Substitutions in a minibinder against a lipocalin-like domain-containing protein

The target is a lipocalin-like domain-containing protein, with this sequence: MTKGIEGRWEIVSWRQEYDDGRCVYPFGETLEGFIDYSRDSDAMFCVLSRKPRTAFTTGGQWDAADADKARAYDEYLTYAGRYSFDGEQVTHHIQQCIFPNWQGTAQRRKVVRTSDDEITLVARIEEGTSEARTAILAWRRAAGGRA

The starting binder has this sequence: SPDRERFRELRRRSLRIALSDDEDPDYELSPEEFRALRRLARRFGEGNRDREALIAEALERQRRRRRRRRQ

In silico complex, binder last:
């Protein structure tokens, strides 16, 4: 039963389970966002944020205080590029990302199908260090499924 | 607690099975260990809807690997 992963998926949860037993939710338990795998091309993009975002208190778009910019960065993750899927793992070939160091990298995620409308993307992070952890992102197919 | 430590151990091994292409049999779980993992995951894993699916994936991959080794 290898249904494709094409279409839009809304985030349900994002947690990181550390090998030492810590469990953190990088954007909290009420985050929002989606990941979209194009049906007509190999394009993909992902947008995740804390809910709610913290509004800037001073300045305009380009001259806000450094602390406001840093917090905004901490509350938001977006990347876009291309994908390939082999039935078990999806590879994200990142072309643009809010964190510049991911640009040009290929990142693999195990895809675990949990129902017809739900998938979980799982990856190991910083293997072999004291910060080794499993990133677990649960997703539900968006209403309409074609957007 | 001893139950939480056991949960961490079994979960770490099961995630290795589910996620890694490395087929090290030292990470394999016995049927009793899978049952224990399921019980402990219900107890300690509240709010984590994907836990059973990941355990099932580990079991499925382990069974496939064992079948390949017997052929």
């Amino acid at each position: 039963m290898t249904k494709g992963i094409e279409g839009r998926w809304e985030i349900v949860s994002w947690r990181q389970e550390y090998d030492d037993g810590r469990c953190v939710y990088p954007f909290g338990e009420t985050l929002e966002g989606f990941i979209d795998y194009s049906r007509d091309s190999d394009a993909m993009f992902c947008v995740l944020s804390r809910k709610p975002r913290t509004a800037f208190t001073t300045g305009g778009q380009w001259d806000a205080a450094d602390a406001d910019k840093a917090r905004a960065y901490d509350e938001y993750l977006t990347y876009a590029g291309r994908y390939s899927f082999d039935g078990e793992q999806v590879t994200h070939h990142i072309q643009q990302c809010i964190f510049p160091n991911w640009q040009g990298t290929a990142q693999r995620r195990k895809v675990v199908r949990t129902s017809d409308d739900e998938i979980t993307l799982v990856a190991r992070i910083e293997e072999g260090t004291s910060e080794a952890r499993t990133a677990i992102l649960a997703w539900r197919r968006a209403a309409g499924g074609r957007a | 607690s001893p139950d939480r430590e056991r949960f961490r151990e079994l979960r770490r091994r099961s995630l290795r099975i589910a996620l890694s292409d490395d087929e090290d049999p030292d990470y394999e779980l016995s049927p009793e260990e899978f049952r224990a993992l399921r019980r402990l995951a219900r107890r300690f894993g509240e709010g984590n809807r994907d836990r059973e699916a990941l355990i099932a994936e580990a079991l499925e991959r382990q069974r496939r690997r064992r079948r390949r080794r017997r052929q």

Every structure and outcome described here is computed, and none is measured.

The first trial combines D50I and R51T in helix 3. Carrying both, the binder is predicted to bind about as well as the starting design. Beforehand, binder D50 forms a salt bridge with target R15 and rests against target T120, while binder R51 pairs with target E17 close to the like charge of target R15. Both substitutions remove a charge, but the variant cannot be placed reliably on the target, so its contacts are unknown. The starting design remains the incumbent, the best design so far.

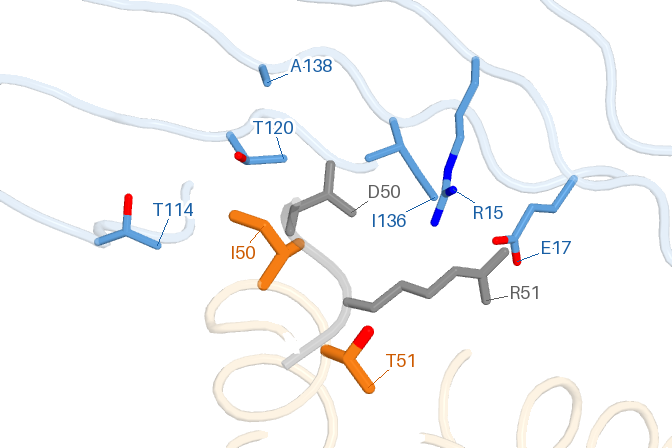
D50I and R51T near target R15, E17 and T120, with old side chains gray, new ones orange and target residues blue. The close-ups each come from a single predicted structure, whose polar contacts are dashed; a bond that most other predictions lack is treated as absent in the text.

The second trial is R61A, also in helix 3, and prediction places it level with the incumbent. Binder R61 lies near target K110, and alanine would remove that meeting of positive charges. No benefit appears, and there is no dependable model of the complex to say why. R61 stays.

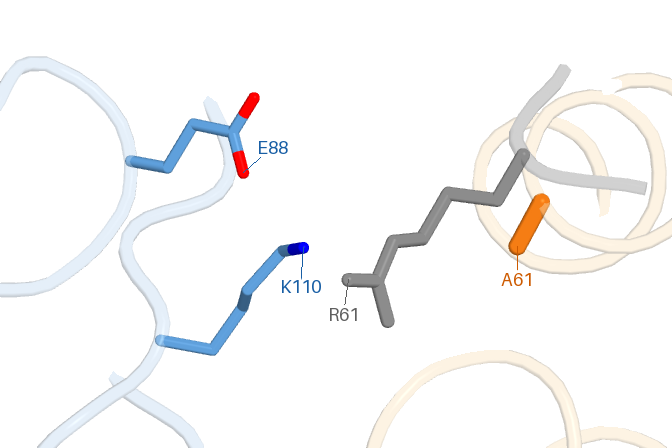
R61A with target E88 and K110.

The third trial pairs D50E with R51S, which seems in the prediction to leave complex formation unaffected. Binder E50 touches target T120 and A138 but, although still acidic, lacks the old salt bridge to target R15. Binder S51 gives up the bridge to target E17 and finds no lasting partner. Elsewhere, target R15 trades its contacts with binder N48 for a hydrogen bond to the backbone of binder E46, and binder R8 reaches target D20. Gains and losses may cancel, and neither substitution is kept.

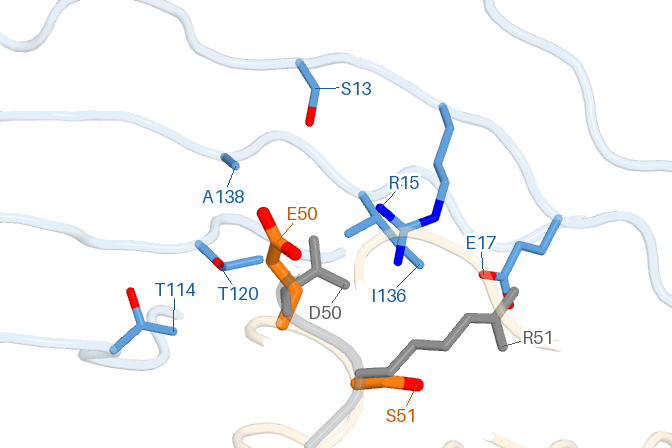
D50E and R51S with target R15, E17, T120 and A138.

The fourth trial makes R8A in helix 1 and L54E in helix 3. This variant is predicted to perform worse than the incumbent and is dropped. Binder R8 lies against target G21, and binder L54 grazes target V112, V122 and I136. The new contacts are uncertain. Shortening the arginine may lose useful surface, and a carboxylate should suit those nonpolar neighbors poorly, but the two effects cannot be separated.

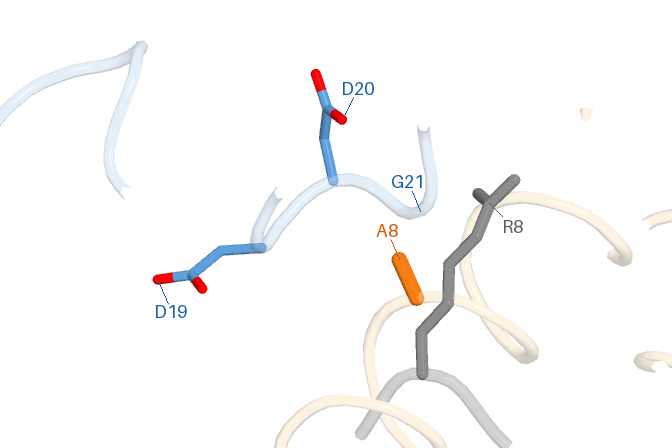
R8A with target D19, D20 and G21.

The fifth trial puts R11P and L19A into helix 1, a change computed to reduce affinity. Binder R11 forms a salt bridge with target E17, and binder L19 nestles against target K110, V122 and R124. The variant has no reliable placement. Proline removes the charge and tends to break a helix, while alanine offers much less nonpolar surface than leucine, so either could be responsible. Both are discarded.

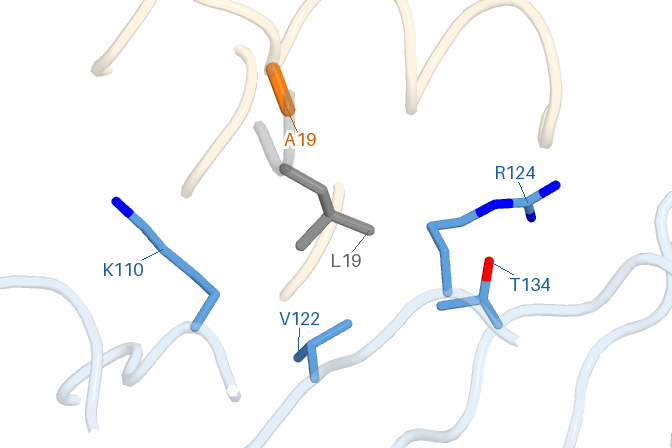
L19A laid onto the earlier design's pose, with target K110, V122, R124 and T134.

The sixth trial is D50I alone, which is predicted to win on binding by a wide margin. Binder position 50 exchanges its salt bridge to target R15 and its contact with target T120 for a nonpolar contact with target A138. Target R15 leaves binder N48 and pairs with binder E46, while binder R11 settles against target E17. Plausibly, isoleucine suits this part of the sheet, and target R15 is well served by another acid. The first trial differs from this one only by R51T, which suggests that the gain depends on keeping binder R51. The D50I design becomes the incumbent.

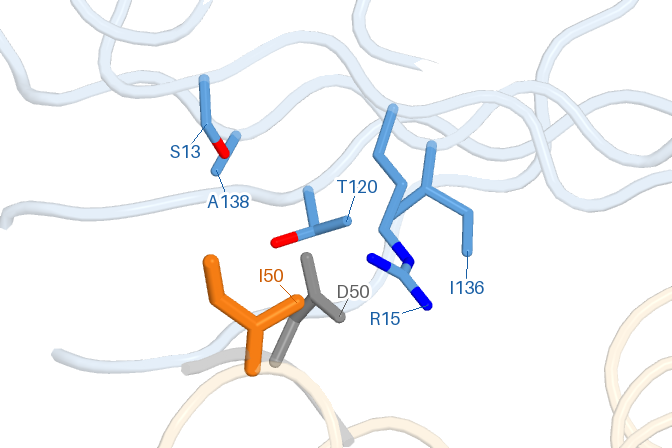
D50I with target R15, T120, I136 and A138.

The seventh trial is E57L in helix 3. With it, the binder is expected to bind more weakly than the incumbent. Binder E57 lies against target K110 and V112 and forms a salt bridge with the lysine, whereas leucine only touches the lysine. Binder A53 also loses target T114, and binder L54 loses target V112 and I136, so the cost may be spread along the helix. E57 is retained.

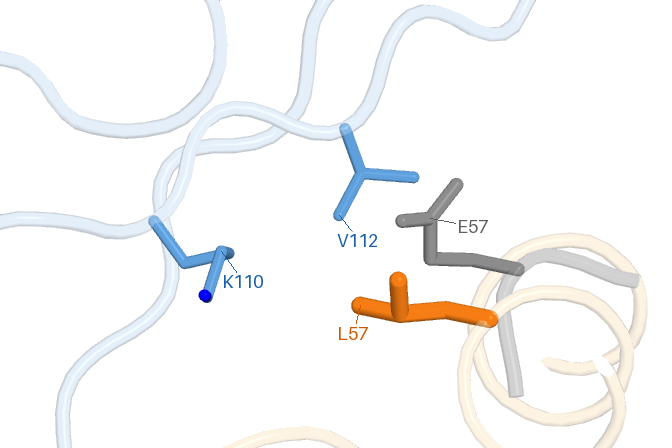
E57L with target K110 and V112.

The eighth trial is E46Q, in the loop before helix 3, and the calculation places it far below the incumbent. Binder E46 pairs with target R15 while lying near the like charge of target E17. Glutamine has nearly the same shape but no charge, and with it the binder's position becomes uncertain. The attraction to the arginine therefore seems to outweigh the nearby repulsion. E46 stays.

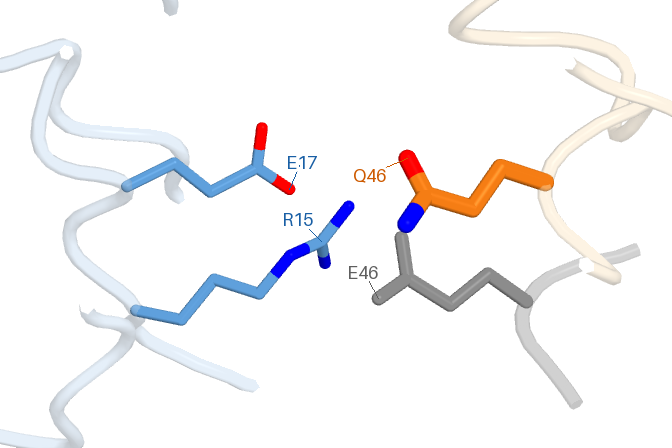
E46Q with target R15 and E17.

The ninth trial, A41L in helix 2, is predicted to disfavor complex formation strongly. Binder A41 has no persistent contact with the target, and the variant yields no trustworthy complex, so contacts do not explain the result. A larger side chain might disturb the binder's own fold. The substitution is rejected.

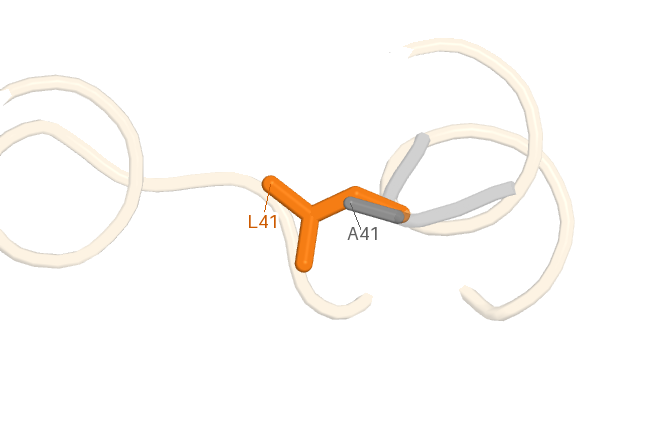
A41L laid onto the earlier design's pose, with no target residue close enough to draw.

The tenth trial is L19R in helix 1. In the model, this variant performs far worse than the incumbent and is set aside. Binder L19 touches target V122 along with two basic target residues, K110 and R124. No reliable arrangement emerges for arginine, but it would bring a positive charge to an already positive site. This fits a preference for a sizeable nonpolar side chain, as does the loss in the trial containing L19A.

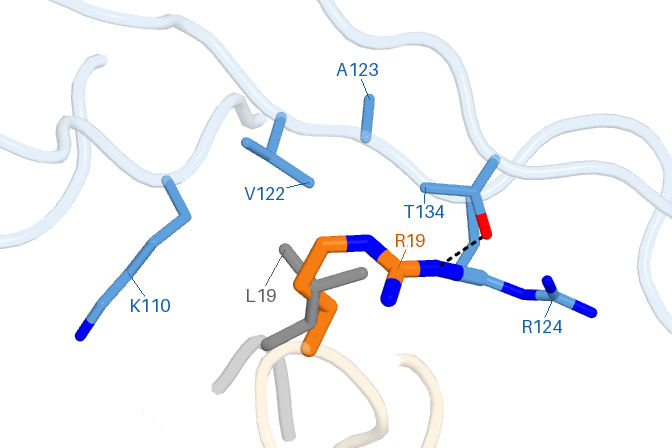
L19R with target K110, V122, A123 and R124.

The eleventh trial combines A18L in helix 1 with D21L in the following loop, and the pair sharply reduces predicted affinity. Binder A18 only brushes target K110, and binder D21 makes a hydrogen bond to target Q89. Leucine might crowd the first position and cannot make side-chain hydrogen bonds at the second. With the new complex uncertain and both changes made together, neither can be singled out, and neither is kept.

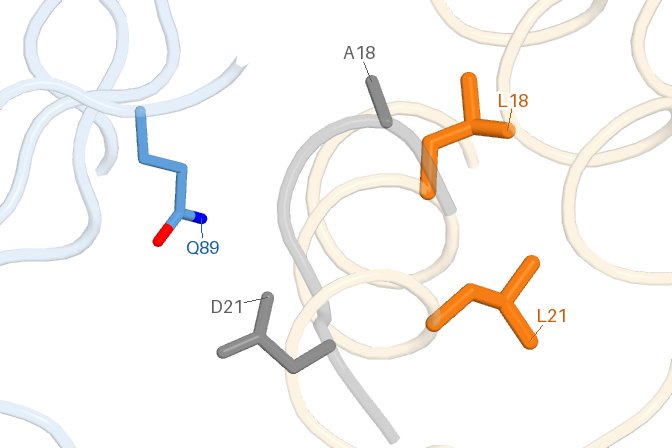
A18L and D21L with target Q89.

The twelfth trial is A53V in helix 3, which is predicted to lose heavily on binding. Binder A53 sits against target T114, whereas valine meets target V112 and the whole binder shifts. New contacts form, including a hydrogen bond from binder R49 to the backbone of target R113, but binder R11 no longer lies snugly against target E17, and binder L15 leaves target T134. The original arrangement seems to have room only for a small side chain here. A53 stays.

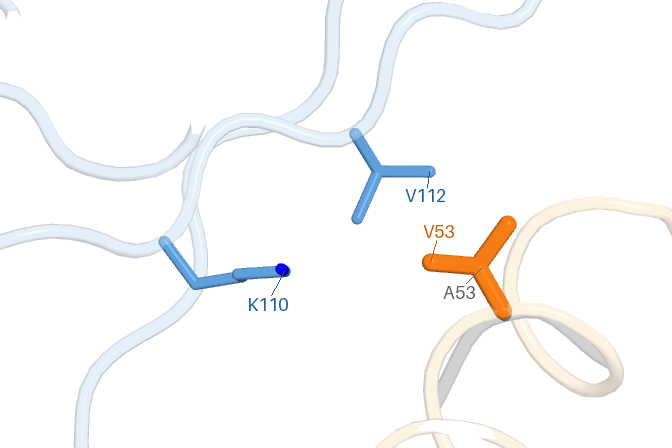
A53V with target K110 and V112, the old binder laid onto the new pose.

The thirteenth trial makes L15Y and R16L in helix 1. Carrying these, the binder is predicted to bind more strongly than the incumbent. Where binder L15 touches only target T134, tyrosine spans target E17, T134 and I136 and makes a hydrogen bond to that glutamate. Binder R16 has a salt bridge to target E127, while leucine merely skims target R124 and E127. Elsewhere, binder R8 gains target D20, binder L19 gains target A123, and binder I50 loses target A138. Tyrosine's ring and hydroxyl seem well matched to this partly polar surface, but the trial does not isolate either substitution. Both enter the new incumbent.

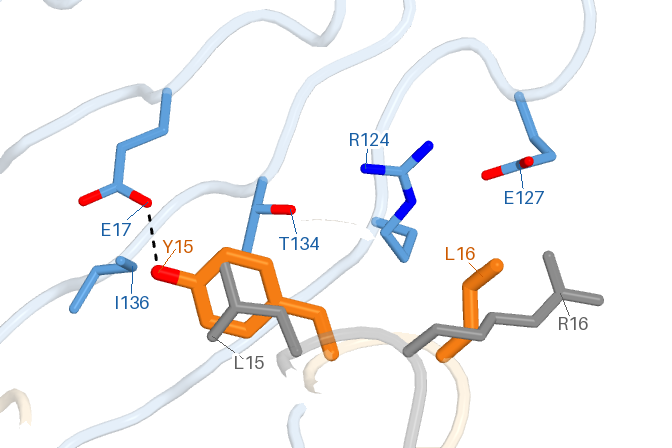
L15Y and R16L with target E17, R124, E127, T134 and I136.

The fourteenth trial is R8Y in helix 1, and prediction ranks it above the incumbent. Binder R8 runs along target D19, D20 and G21, with a hydrogen bond to the backbone of the first. Tyrosine keeps only the contacts with target D20 and G21, while binder R11 gains a hydrogen bond to the backbone of target Y18. A flat ring may fit well over this turn, where glycine leaves the backbone exposed. R8Y is carried forward.

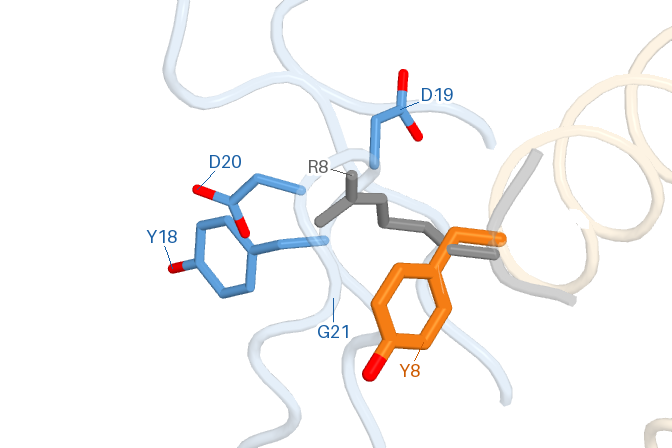
R8Y with target Y18, D19, D20 and G21.

The fifteenth trial pairs P2A in helix 1 with E46R in the loop, and the model suggests that they strongly disfavor complex formation. Binder position 2 has no stable target partner before or after. At binder position 46, arginine loses the salt bridge to target R15 and finds no replacement. Binder A18 and A53 also lose target K110 and T114, respectively, although binder L16 and I50 gain target R124 and T120. Charge reversal is a plausible cause given E46Q, but a contribution from P2A cannot be excluded. The incumbent stands.

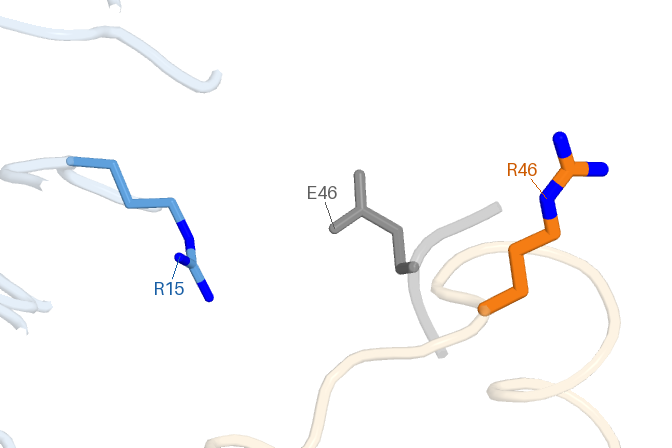
E46R with target R15.

The sixteenth trial is E57V in helix 3, a predicted tie on binding. Valine keeps the contact with target V112 but loses target K110, salt bridge included. Binder L54 moves from target V112 to V122, binder A53 leaves target T114, and binder R61 loses a salt bridge to target E88. The bridge from binder position 57 thus seems dispensable, and the contacts do not clearly explain why valine is tolerated when leucine is not. The incumbent is unchanged.

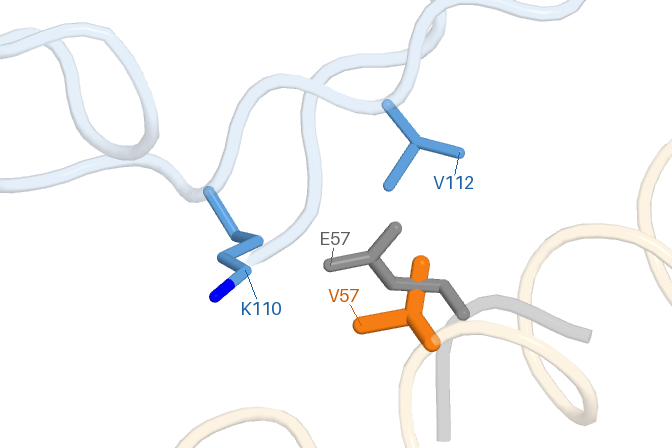
E57V with target K110 and V112.

The best design overall carries R8Y, L15Y, R16L and D50I. Its interface is modelled with confidence, and it is predicted to bind far better than the starting design. Its sequence is: SPDRERFYELRRRSYLIALSDDEDPDYELSPEEFRALRRLARRFGEGNRIREALIAEALERQRRRRRRRRQ

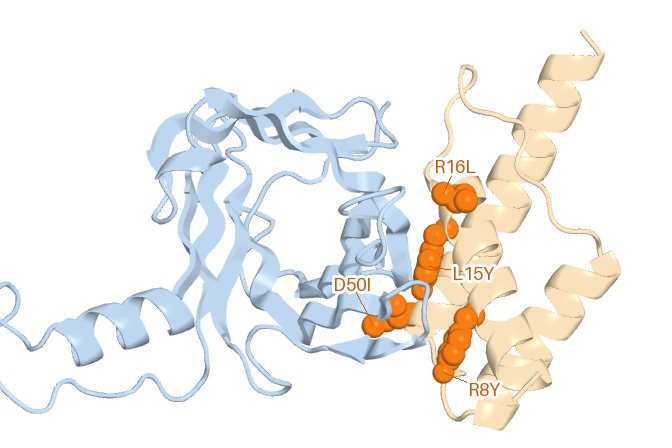
The whole final complex, with the target pale blue, the binder pale orange and side chains that differ from the start as orange spheres.

Against this target, the predictions favor a binder that lays helices 1 and 3 on the strands, combining nonpolar contact with specific charge pairs. In helix 1, they favor tyrosine at position 8 over target D20 and G21, and leucine at 19 against target V122 and its basic neighbors. Tyrosine at 15, reaching target E17, T134 and I136, is favored together with leucine at 16. Around target R15 and E17, they favor an acid at binder position 46, isoleucine at 50 and arginine at 51, with binder R11 also pairing with the target glutamate. Further along helix 3, the preferred design keeps a small alanine at 53 against target T114 and leucine at 54 against target V112 and I136. Binder position 57 accepts glutamate or valine, and binder R61 and R64 pair with target E88.

The predictions argue against removing the binder's negative charge at 46, adding a positive charge at 19, enlarging the alanines at 41 or 53, and placing leucine at 57. They also disfavor R8A with L54E, R11P with L19A, and A18L with D21L, although that evidence applies only to each pair as a whole.